# Designing a minibinder for a GNAT acetyltransferase

The starting design is a 64-residue minibinder that lays a long first helix across its target, an acetyltransferase (GNAT) domain-containing protein from Candidatus Kryptonia.

Starting design: MELSEEEIEKLIEKLYEISEQINLQQELSDLDSIDDPDLSDEEKQEIYDAVKNVPDDIDFDDLF

Target sequence: MSKIYIKIADVDEFENFNLSSPQSNPFQSINWLKSYAEIFDFSINTILVKKGDETVAGLILPIKKKFSFKISTPLLFTYYSGILFKNFHREKPQKQITEINESIAKIHEYLSQTLHFFVLKLHHTILDTRQFKWLGYKIKPRHTFILNTESPERIWDGFSNSLKRKIKYAQEQGFEVKKSNTVDKLAEHQILSYERTGRKFFVNIEKLKLLLEKLVERNMLQVYHLIDKTGEIIASRGISIWGDKAYDIVAGTQNKEIDFASHFLVWKILEDLSNYGVKEFDFCGADIPSVSFFKMQFGGEIKVSFEVSYAKGFLKILTK

Backbone model:
Amino acid sequence: MSKIYIKIADVDEFENFNLSSPQSNPFQSINWLKSYAEIFDFSINTILVKKGDETVAGLILPIKKKFSFKISTPLLFTYYSGILFKNFHREKPQKQITEINESIAKIHEYLSQTLHFFVLKLHHTILDTRQFKWLGYKIKPRHTFILNTESPERIWDGFSNSLKRKIKYAQEQGFEVKKSNTVDKLAEHQILSYERTGRKFFVNIEKLKLLLEKLVERNMLQVYHLIDKTGEIIASRGISIWGDKAYDIVAGTQNKEIDFASHFLVWKILEDLSNYGVKEFDFCGADIPSVSFFKMQFGGEIKVSFEVSYAKGFLKILTK
Amino acid sequence: MELSEEEIEKLIEKLYEISEQINLQQELSDLDSIDDPDLSDEEKQEIYDAVKNVPDDIDFDDLF
């Protein structure tokens, strides 16, 4: 008998729900979105799906107006941006499935009245996309590797023999790995690596540095540097930690690959995260074949996650 | 400002392209900093070219 409805949440109410969800992740935290909102021109929209007094789902979106259009597209470095569901404890799966699908339908009613176009990057635990299909969404699979990091010894034992040889070779080159509180090299390396592909990076170096600084200040980003035997910082990687899970979201090098430096950097990061108490590491992408081959060598499990997108009305027909 | 139907279609196409580039951002940053023993430099370039879809002349600063 409880009516299902959308509530516009305040930030604290939303964050409490995020922390309780099985889909909980740093990219949908208030601190993540606020870091971006201080630099980029968009509004933060936080909603909850209520069934009586119970919160059954939640969503946080950046909303931007472009001309007469309201849209929501993924933010840079944001791997998940989907619907957070409560941790259901229903006795029967039919009740859970029904509540999930009702929540998706209610969210769709709200979003399609509010936005002309939007993209949701679902968490890899959300595999039932039928309601999105029935509502006319475009649905696209994405892939990642997720690695158990409970023990450095078990991490190492799970590496391919080829990877072990590459890491041992890199160790002989006198590489060191250190954490940093500054972002300048990470920002420079990210732009250098991205632009070596022939693409223009999404934002200029000054905006990127400012964004990364805010993420570090809010404990949303950990910075690692690879240092060669001469003392030069030659590679950098940015990791987000959320509870006992970590996410590999920013990367780059001064120059093209040398002496398996990146293999060594990832190993030392995994070792450090495991010793810190991280239980799970998400590589945040395994769809480019050579990158997928690289990440596979670390012994993780392949996971699918779905991106769902919707264009309102006549525009939906055009995006099929 | 009012957009024609054709302009709306192009905007939506660009939004999908930006979303795909964001999806691939982390992987593209790894692409030339890793060694794949089964791929030559030419094959790596072919893979990179196959995933390159964002037009160079679009300013999307406002979309972030």
């Amino acid at each position: 008998m409880s009516k299902i409805y959308i509530k516009i949440a305040d930030v604290d109410e939303f964050e409490n729900f995020n922390l309780s969800s099985p889909q909980s992740n740093p990219f949908q935290s208030i601190n993540w979105l606020k870091s971006y909102a201080e630099i980029f021109d968009f509004s933060i929209n936080t909603i909850l799906v209520k069934k009586g007094d119970e919160t059954v789902a939640g969503l946080i979106l950046p909303i931007k107006k472009k001309f007469s259009f309201k849209i929501s597209t993924p933010l840079l470095f944001t791997y998940y941006s989907g619907i957070l569901f409560k941790n259901f404890h229903r006795e029967k799966p039919q009740k859970q499935i029904t509540e999930i699908n009702e929540s998706i339908a209610k969210i769709h009613e709200y979003l399609s009245q509010t936005l002309h176009f939007f993209v949701l990057k679902l968490h890899h635990t959300i595999l039932d996309t039928r309601q999105f299909k029935w509502l006319g969404y475009k649905i696209k699979p994405r892939h990642t590797f997720i690695l158990n990091t409970e023990s450095p010894e078990r991490i190492w034992d799970g590496f391919s023999n080829s990877l072990k040889r590459k890491i041992k070779y890199a160790q002989e080159q006198g590489f060191e790995v250190k954490k940093s509180n500054t972002v300048d090299k990470l920002a420079e390396h990210q732009i250098l690596s991205y632009e070596r592909t022939g693409r223009k990076f999404f934002v200029n170096i000054e905006k990127l540095k400012l964004l990364l600084e805010k993420l570090v200040e809010r404990n949303m980003l950990q910075v690692y540097h690879l240092i060669d035997k001469t003392g030069e910082i030659i590679a950098s990687r940015g990791i987000s930690i959320w509870g006992d899970k970590a996410y590999d979201i920013v990367a780059g090098t001064q120059n093209k690959e040398i002496d398996f430096a990146s293999h060594f950097l990832v190993w030392k990061i995994l070792e450090d995260l495991s010793n810190y108490g991280v239980k799970e590491f998400d590589f945040c992408g395994a769809d480019i074949p050579s990158v997928s081959f690289f990440k596979m060598q670390f012994g993780g499990e392949i996971k699918v996650s779905f991106e769902v997108s919707y264009a309102k009305g006549f525009l939906k027909i055009l995006t099929k | 400002m009012e957009l024609s139907e054709e302009e709306i279609e192009k905007l939506i196409e660009k939004l999908y392209e930006i979303s795909e580039q964001i999806n691939l951002q982390q992987e593209l940053s790894d692409l030339d900093s890793i060694d794949d023993p089964d791929l030559s430099d030419e094959e790596k370039q072919e893979i990179y070219d196959a995933v390159k879809n964002v037009p160079d002349d679009i300013d999307f600063d406002d979309l972030f």

Early in that helix, binder Ile12, Leu15 and Tyr16 rest against target Phe117. Further along, the contacts turn polar: Asn23, Gln25, Gln26 and Ser29 form hydrogen bonds, and Asp30 pairs with target Arg237. A loop, a second helix and the tail add scattered contacts. Throughout, residues numbered above 64 belong to the target.

All structures and outcomes here are computed predictions, not experimental findings. Each mutant is made from, and compared with, the best design so far, called the parent sequence.

1. What happens when Leu24→Phe, Gln26→Arg and Asp36→Gln are made together? The mutant ranks about the same, and the parent sequence stays. Phe24 keeps target Ile288 and also reaches Arg142 and Asp287. Arg26 forms a salt bridge with Asp248 but loses the Lys295 hydrogen bond and sits near positive Arg237, while Gln36 lets go of Phe293. Gains and losses may cancel.

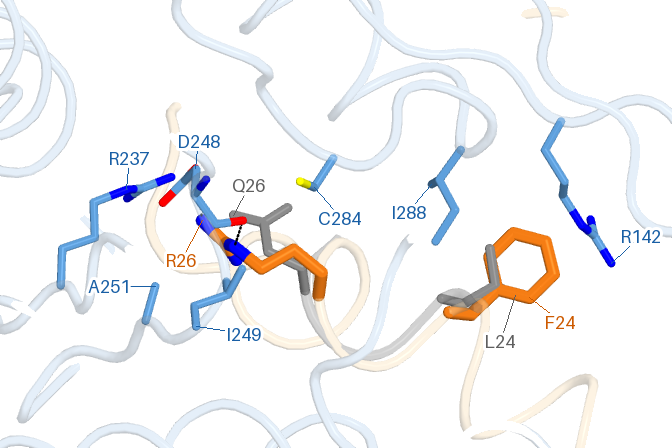
Gln26→Arg and Leu24→Phe, with old side chains gray, new ones orange, and target residues including Arg142, Arg237 and Asp248 blue. The close-ups each come from a single predicted structure, whose polar contacts are dashed; some don't hold up in repeat predictions, and the text doesn't count them.

2. How does Asp35→Ile, in the loop after the first helix, fare? It ranks higher and is carried forward. Asp35 lies against target Phe260, whereas Ile35 only grazes Glu257, so direct contact explains little. Removing a negative charge near that glutamate may help, as may a new salt bridge between binder Asp30 and target Lys295.

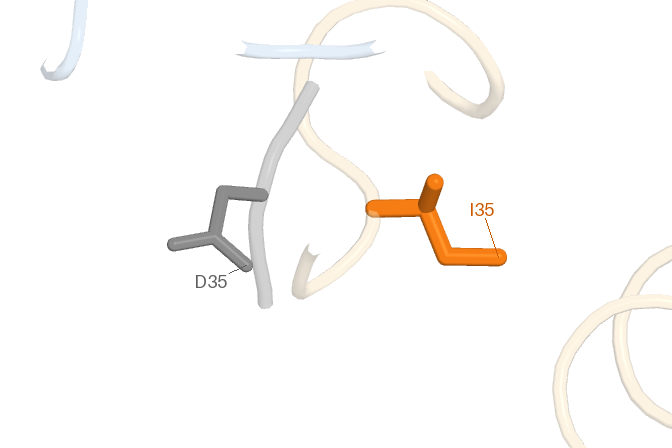
Asp35→Ile, with the old binder laid onto the new pose and no target residue near enough to draw.

3. What does Gln26→Asp do in the first helix? It is predicted to be severely damaging and is dropped. Gln26 hydrogen-bonds to target Asp248 and Lys295, but the mutant cannot be placed reliably, so its contacts are unknown. A shorter, negative side chain would plausibly be repelled by Asp248.

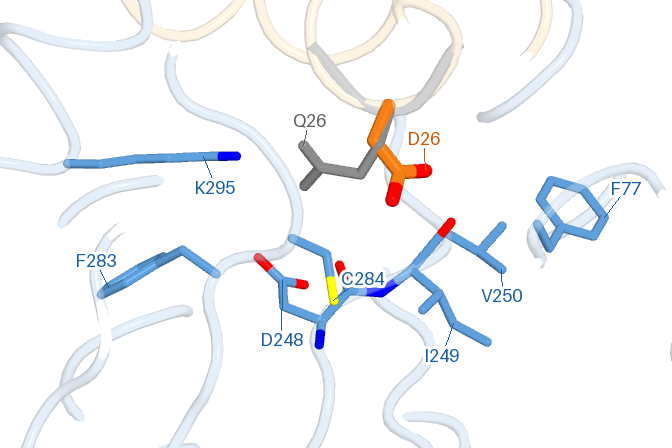
Gln26→Asp, shown with target Asp248, Ile249 and Lys295.

4. Where does Ser29→Lys, a turn further along, rank? Lower than the parent sequence, which stands. Serine hydrogen-bonds to target Gln190 and the Ala251 backbone. Lysine instead stretches along the Asp248 to Ala251 strand and pairs with Asp248, close to positive Lys295. Binder Gln26 loses its hydrogen bonds, suggesting that the new salt bridge comes at a neighbour's expense.

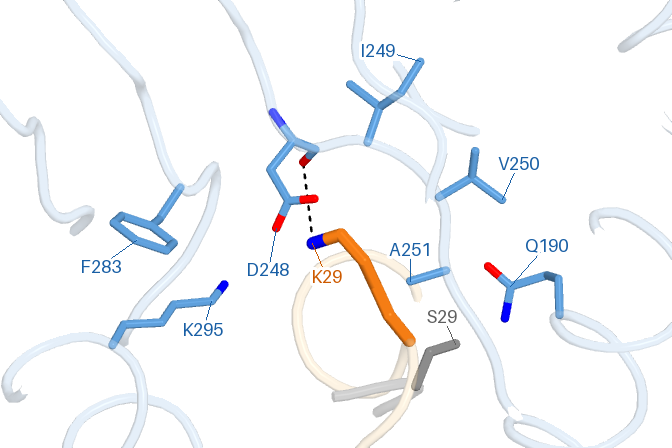
Ser29→Lys among target Gln190, Asp248, Ala251 and Lys295.

5. What is the effect of Phe60→Tyr in the tail? The change is predicted to be advantageous and joins the parent sequence. Either ring lies against target Phe202, and the added hydroxyl shows no hydrogen bond to the target. Elsewhere, binder Ile22 gains Leu75 and Asn23 regains its bond to Arg142, while Asp30 loses Lys295. The local contacts leave the gain unexplained.

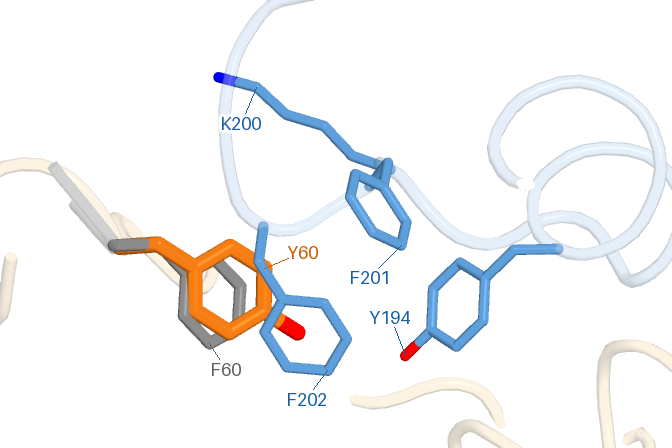
Phe60→Tyr beside target Tyr194, Phe201 and Phe202.

6. How does Ser33→Thr, near the end of the first helix, compare? It ranks far lower, so serine stays. Ser33 touches target Thr253 and Ile258 and hydrogen-bonds to Ser262. Threonine keeps Thr253 and bonds to Ser262 through its backbone, but loses Ile258, and binder Asp32 loses its backbone bond to Glu257. The extra methyl group may push this target loop away.

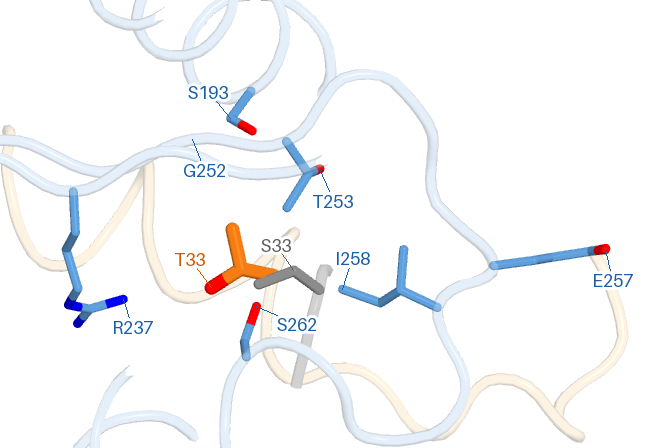
Ser33→Thr with target Thr253, Glu257, Ile258 and Ser262.

7. What follows from combining Leu24→Thr, Ile34→Val and Ile47→Tyr? The set is predicted to be damaging and is not kept. In the first helix, Thr24 no longer reaches target Ile288, and Val34 holds Val291 and Phe294 but loses His263. In the second, Tyr47 adds a hydrogen bond to Ser290. Lost nonpolar contact may outweigh that bond, though no single change can be blamed.

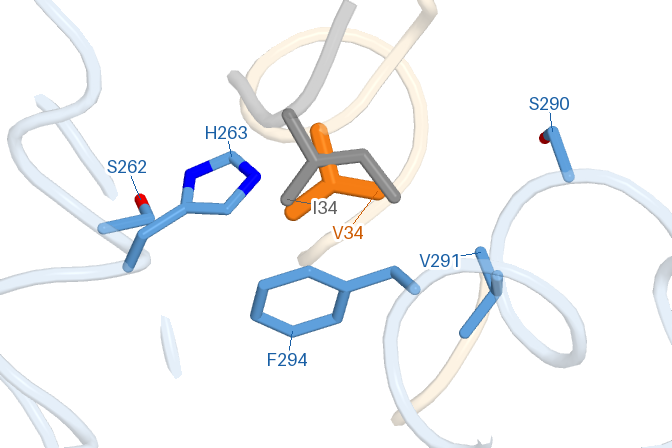
Ile34→Val near target His263, Val291 and Phe294.

8. How do Leu15→Phe, Pro37→Ala and Tyr60→Leu fare together? They rank far lower, leaving the parent sequence in place. Phe15 trades target Thr73 for Phe69, Ala37 scarcely reaches the Phe260 that proline rests on, and Leu60 still meets Phe202. Hydrogen bonds from binder Ser19 to Glu307 and Asn23 to Arg142 disappear. The first helix may shift, but the changes' separate roles are unresolved.

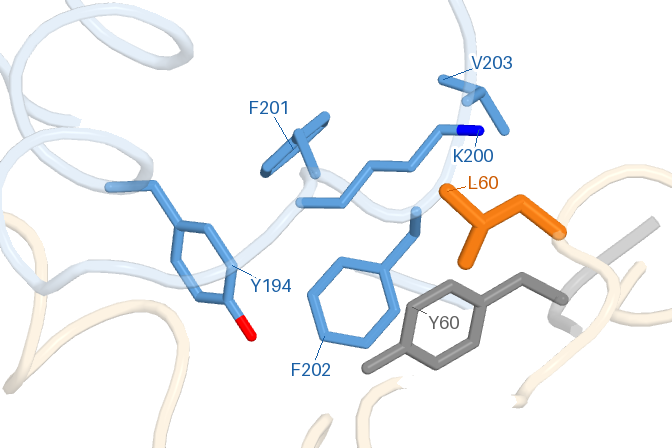
Tyr60→Leu beside target Phe201, Phe202 and Val203.

9. What about Pro37→Asp alone, in the loop between the helices? This mutant ranks lower and is set aside. Proline's contact with target Phe260 gives way to a carboxylate near Asp259, and binder Asp32 loses its backbone bond to Glu257. Charge repulsion and a more flexible loop are both reasonable explanations.

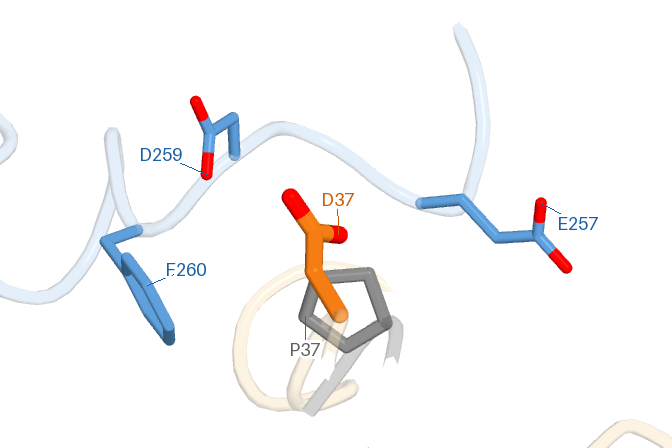
Pro37→Asp with target Glu257, Asp259 and Phe260.

10. How does Ser29→Lys behave now that the parent sequence carries Tyr60? Here it is predicted to be strongly damaging, and serine remains. Lysine gives up the Gln190 hydrogen bond for a salt bridge with target Asp248, landing near both Arg237 and Lys295. Binder Gln26 loses Asp248 and Ile249, which again suggests competition for the same space.

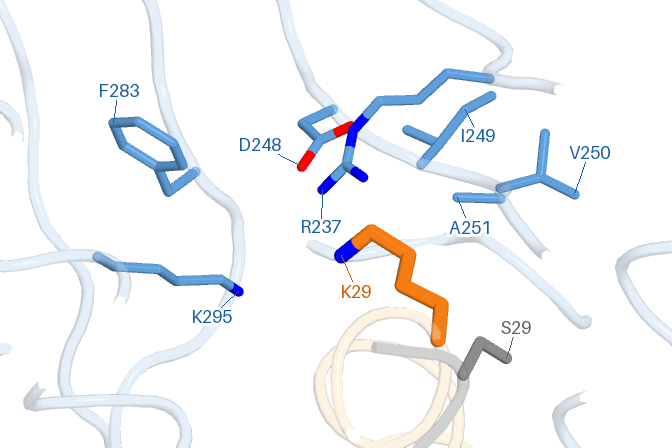
Ser29→Lys among target Arg237, Asp248 and Lys295.

11. What does Ser29→Arg give? A far lower rank, so it is discarded. Arginine pairs with target Asp248 and hydrogen-bonds to the backbones of Asp248, Ile249 and Phe283. Yet it sits near positive Lys295 and lacks serine's Gln190 bond, while binder Ser19 and Asn23 lose bonds to Glu307 and Arg142, respectively. Accommodating its bulk probably disturbs the wider interface.

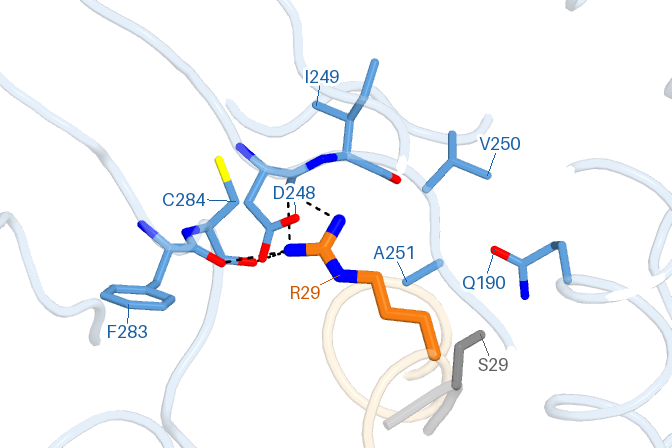
Ser29→Arg with target Asp248, Ile249 and Phe283.

12. Where does the uncharged Ser29→Met fall? It ranks lower and is not adopted. Methionine lies along target Ile249, Val250 and Ala251 without bonding to Gln190, and binder Gln26 loses its bond to Asp248. Charge alone therefore cannot explain position 29. Size and the missing Gln190 bond, common to lysine, arginine and methionine, are likelier causes.

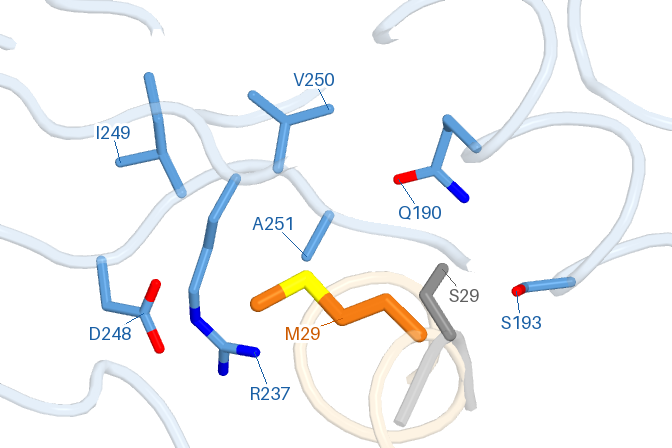
Ser29→Met near target Gln190, Ile249, Val250 and Ala251.

13. What is the result of Gln26→Phe? The prediction is heavy damage, and glutamine is retained. The ring covers the target strand from Asp248 to Ala251 but cannot reproduce glutamine's hydrogen bonds to Asp248 and Lys295. Binder Gln25 also loses its bond to Gln190. This charged site seems to suit side chains able to donate hydrogen bonds, as glutamine and arginine can and aspartate and phenylalanine cannot.

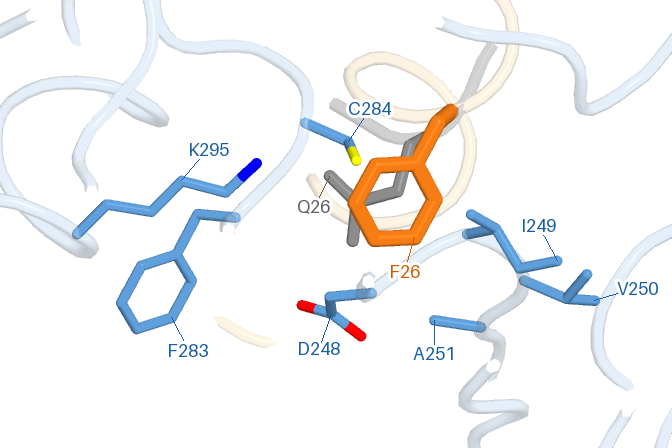
Gln26→Phe among target Asp248, Ile249, Ala251 and Lys295.

14. How does the first helix respond to Glu5→Asp, Ile12→Ala and Asn23→Leu? The combination is predicted to be tolerated, with about the same rank, and the parent sequence stays. Position 5 has little contact either way, and Ala12 loses target Phe117. Leu23 replaces hydrogen bonds to Lys121, Arg142 and Glu307 with packing against those residues and Pro74. That packing, with a new salt bridge from binder Glu20 to Arg142, may offset the losses.

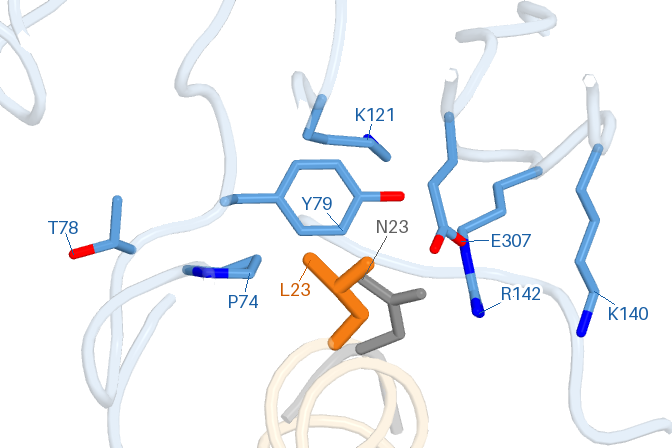
Asn23→Leu with target Pro74, Lys121, Arg142 and Glu307.

15. What comes of Glu9→Asp, Glu20→Asn and Val54→Ile? The mutant ranks higher and becomes the parent sequence. In the first helix, Asp9 brushes target Phe314 where glutamate has no stable partner, and Asn20 turns a salt bridge with Lys140 into a hydrogen bond. In the tail, Ile54 keeps valine's contact with Arg199 and adds a backbone hydrogen bond to it. That bond may help, although the credit cannot be divided, and binder Gln26 loses its bond to Asp248.

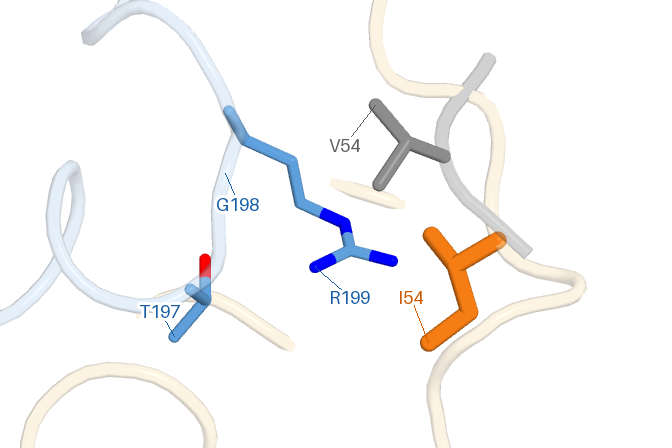
Val54→Ile beside target Thr197, Gly198 and Arg199.

16. How does Ile35→Asn fare in the loop? It ranks far lower, and isoleucine stays. Both side chains touch target Glu257, but with asparagine, binder Ser33 loses Ile258 and its hydrogen bond to Ser262. Since isoleucine outranks neutral asparagine as well as aspartate, its branched, nonpolar shape may matter more than charge, perhaps by positioning the end of the helix.

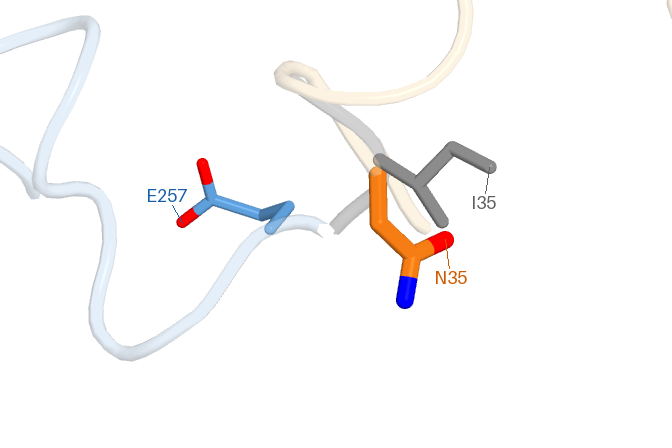
Ile35→Asn next to target Glu257.

The best design overall is mutant 15, which carries Glu9→Asp, Glu20→Asn, Asp35→Ile, Val54→Ile and Phe60→Tyr. It ranks far higher than the starting design, and its interface is predicted with confidence.

Final sequence: MELSEEEIDKLIEKLYEISNQINLQQELSDLDSIIDPDLSDEEKQEIYDAVKNIPDDIDYDDLF

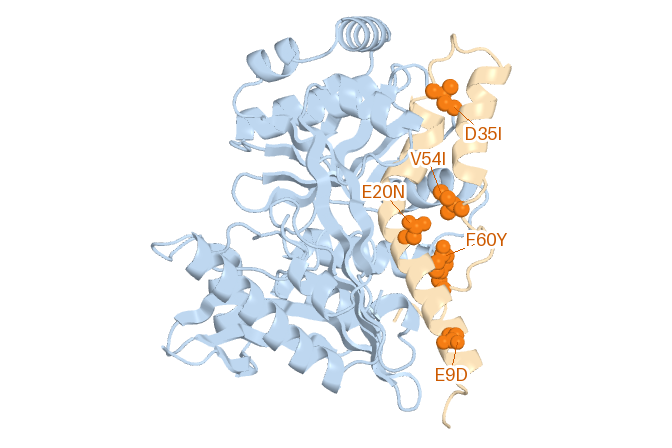
The whole final complex, with the target pale blue, the binder pale orange and side chains that differ from the start as orange spheres.

Against this target, the predictions favor a long helix with nonpolar contacts flanking a closely fitted polar stretch. Binder Ile8, Leu15 and Tyr16 cover the patch around target Phe69, Ile71 and Phe117, while Leu24, Leu28 and Ile34 meet the surface formed by Ile288, Val291 and Phe294. Among the polar residues, Gln25 and Ser29 bond to target Gln190, Gln26 to Lys295, and Glu27 to the backbone of Asp287 and Ile288. Asp30 and Asp32 pair with Arg237 and Arg196, respectively. Several of these roles rest on the modelled structure alone.

Single changes give the firmest guidance, favoring glutamine at binder position 26, small serines at 29 and 33, isoleucine at 35, proline over aspartate at 37, and tyrosine over phenylalanine at 60. Asp9, Asn20 and Ile54 are favored as a group, and positions 5, 12 and 23 tolerate the one combination tried.

The predictions disfavor long side chains at 29, aspartate or phenylalanine at 26, even an added methyl at 33, and small polar residues at 35. They also caution against gaining a salt bridge to target Asp248 at the cost of the hydrogen bonds around it.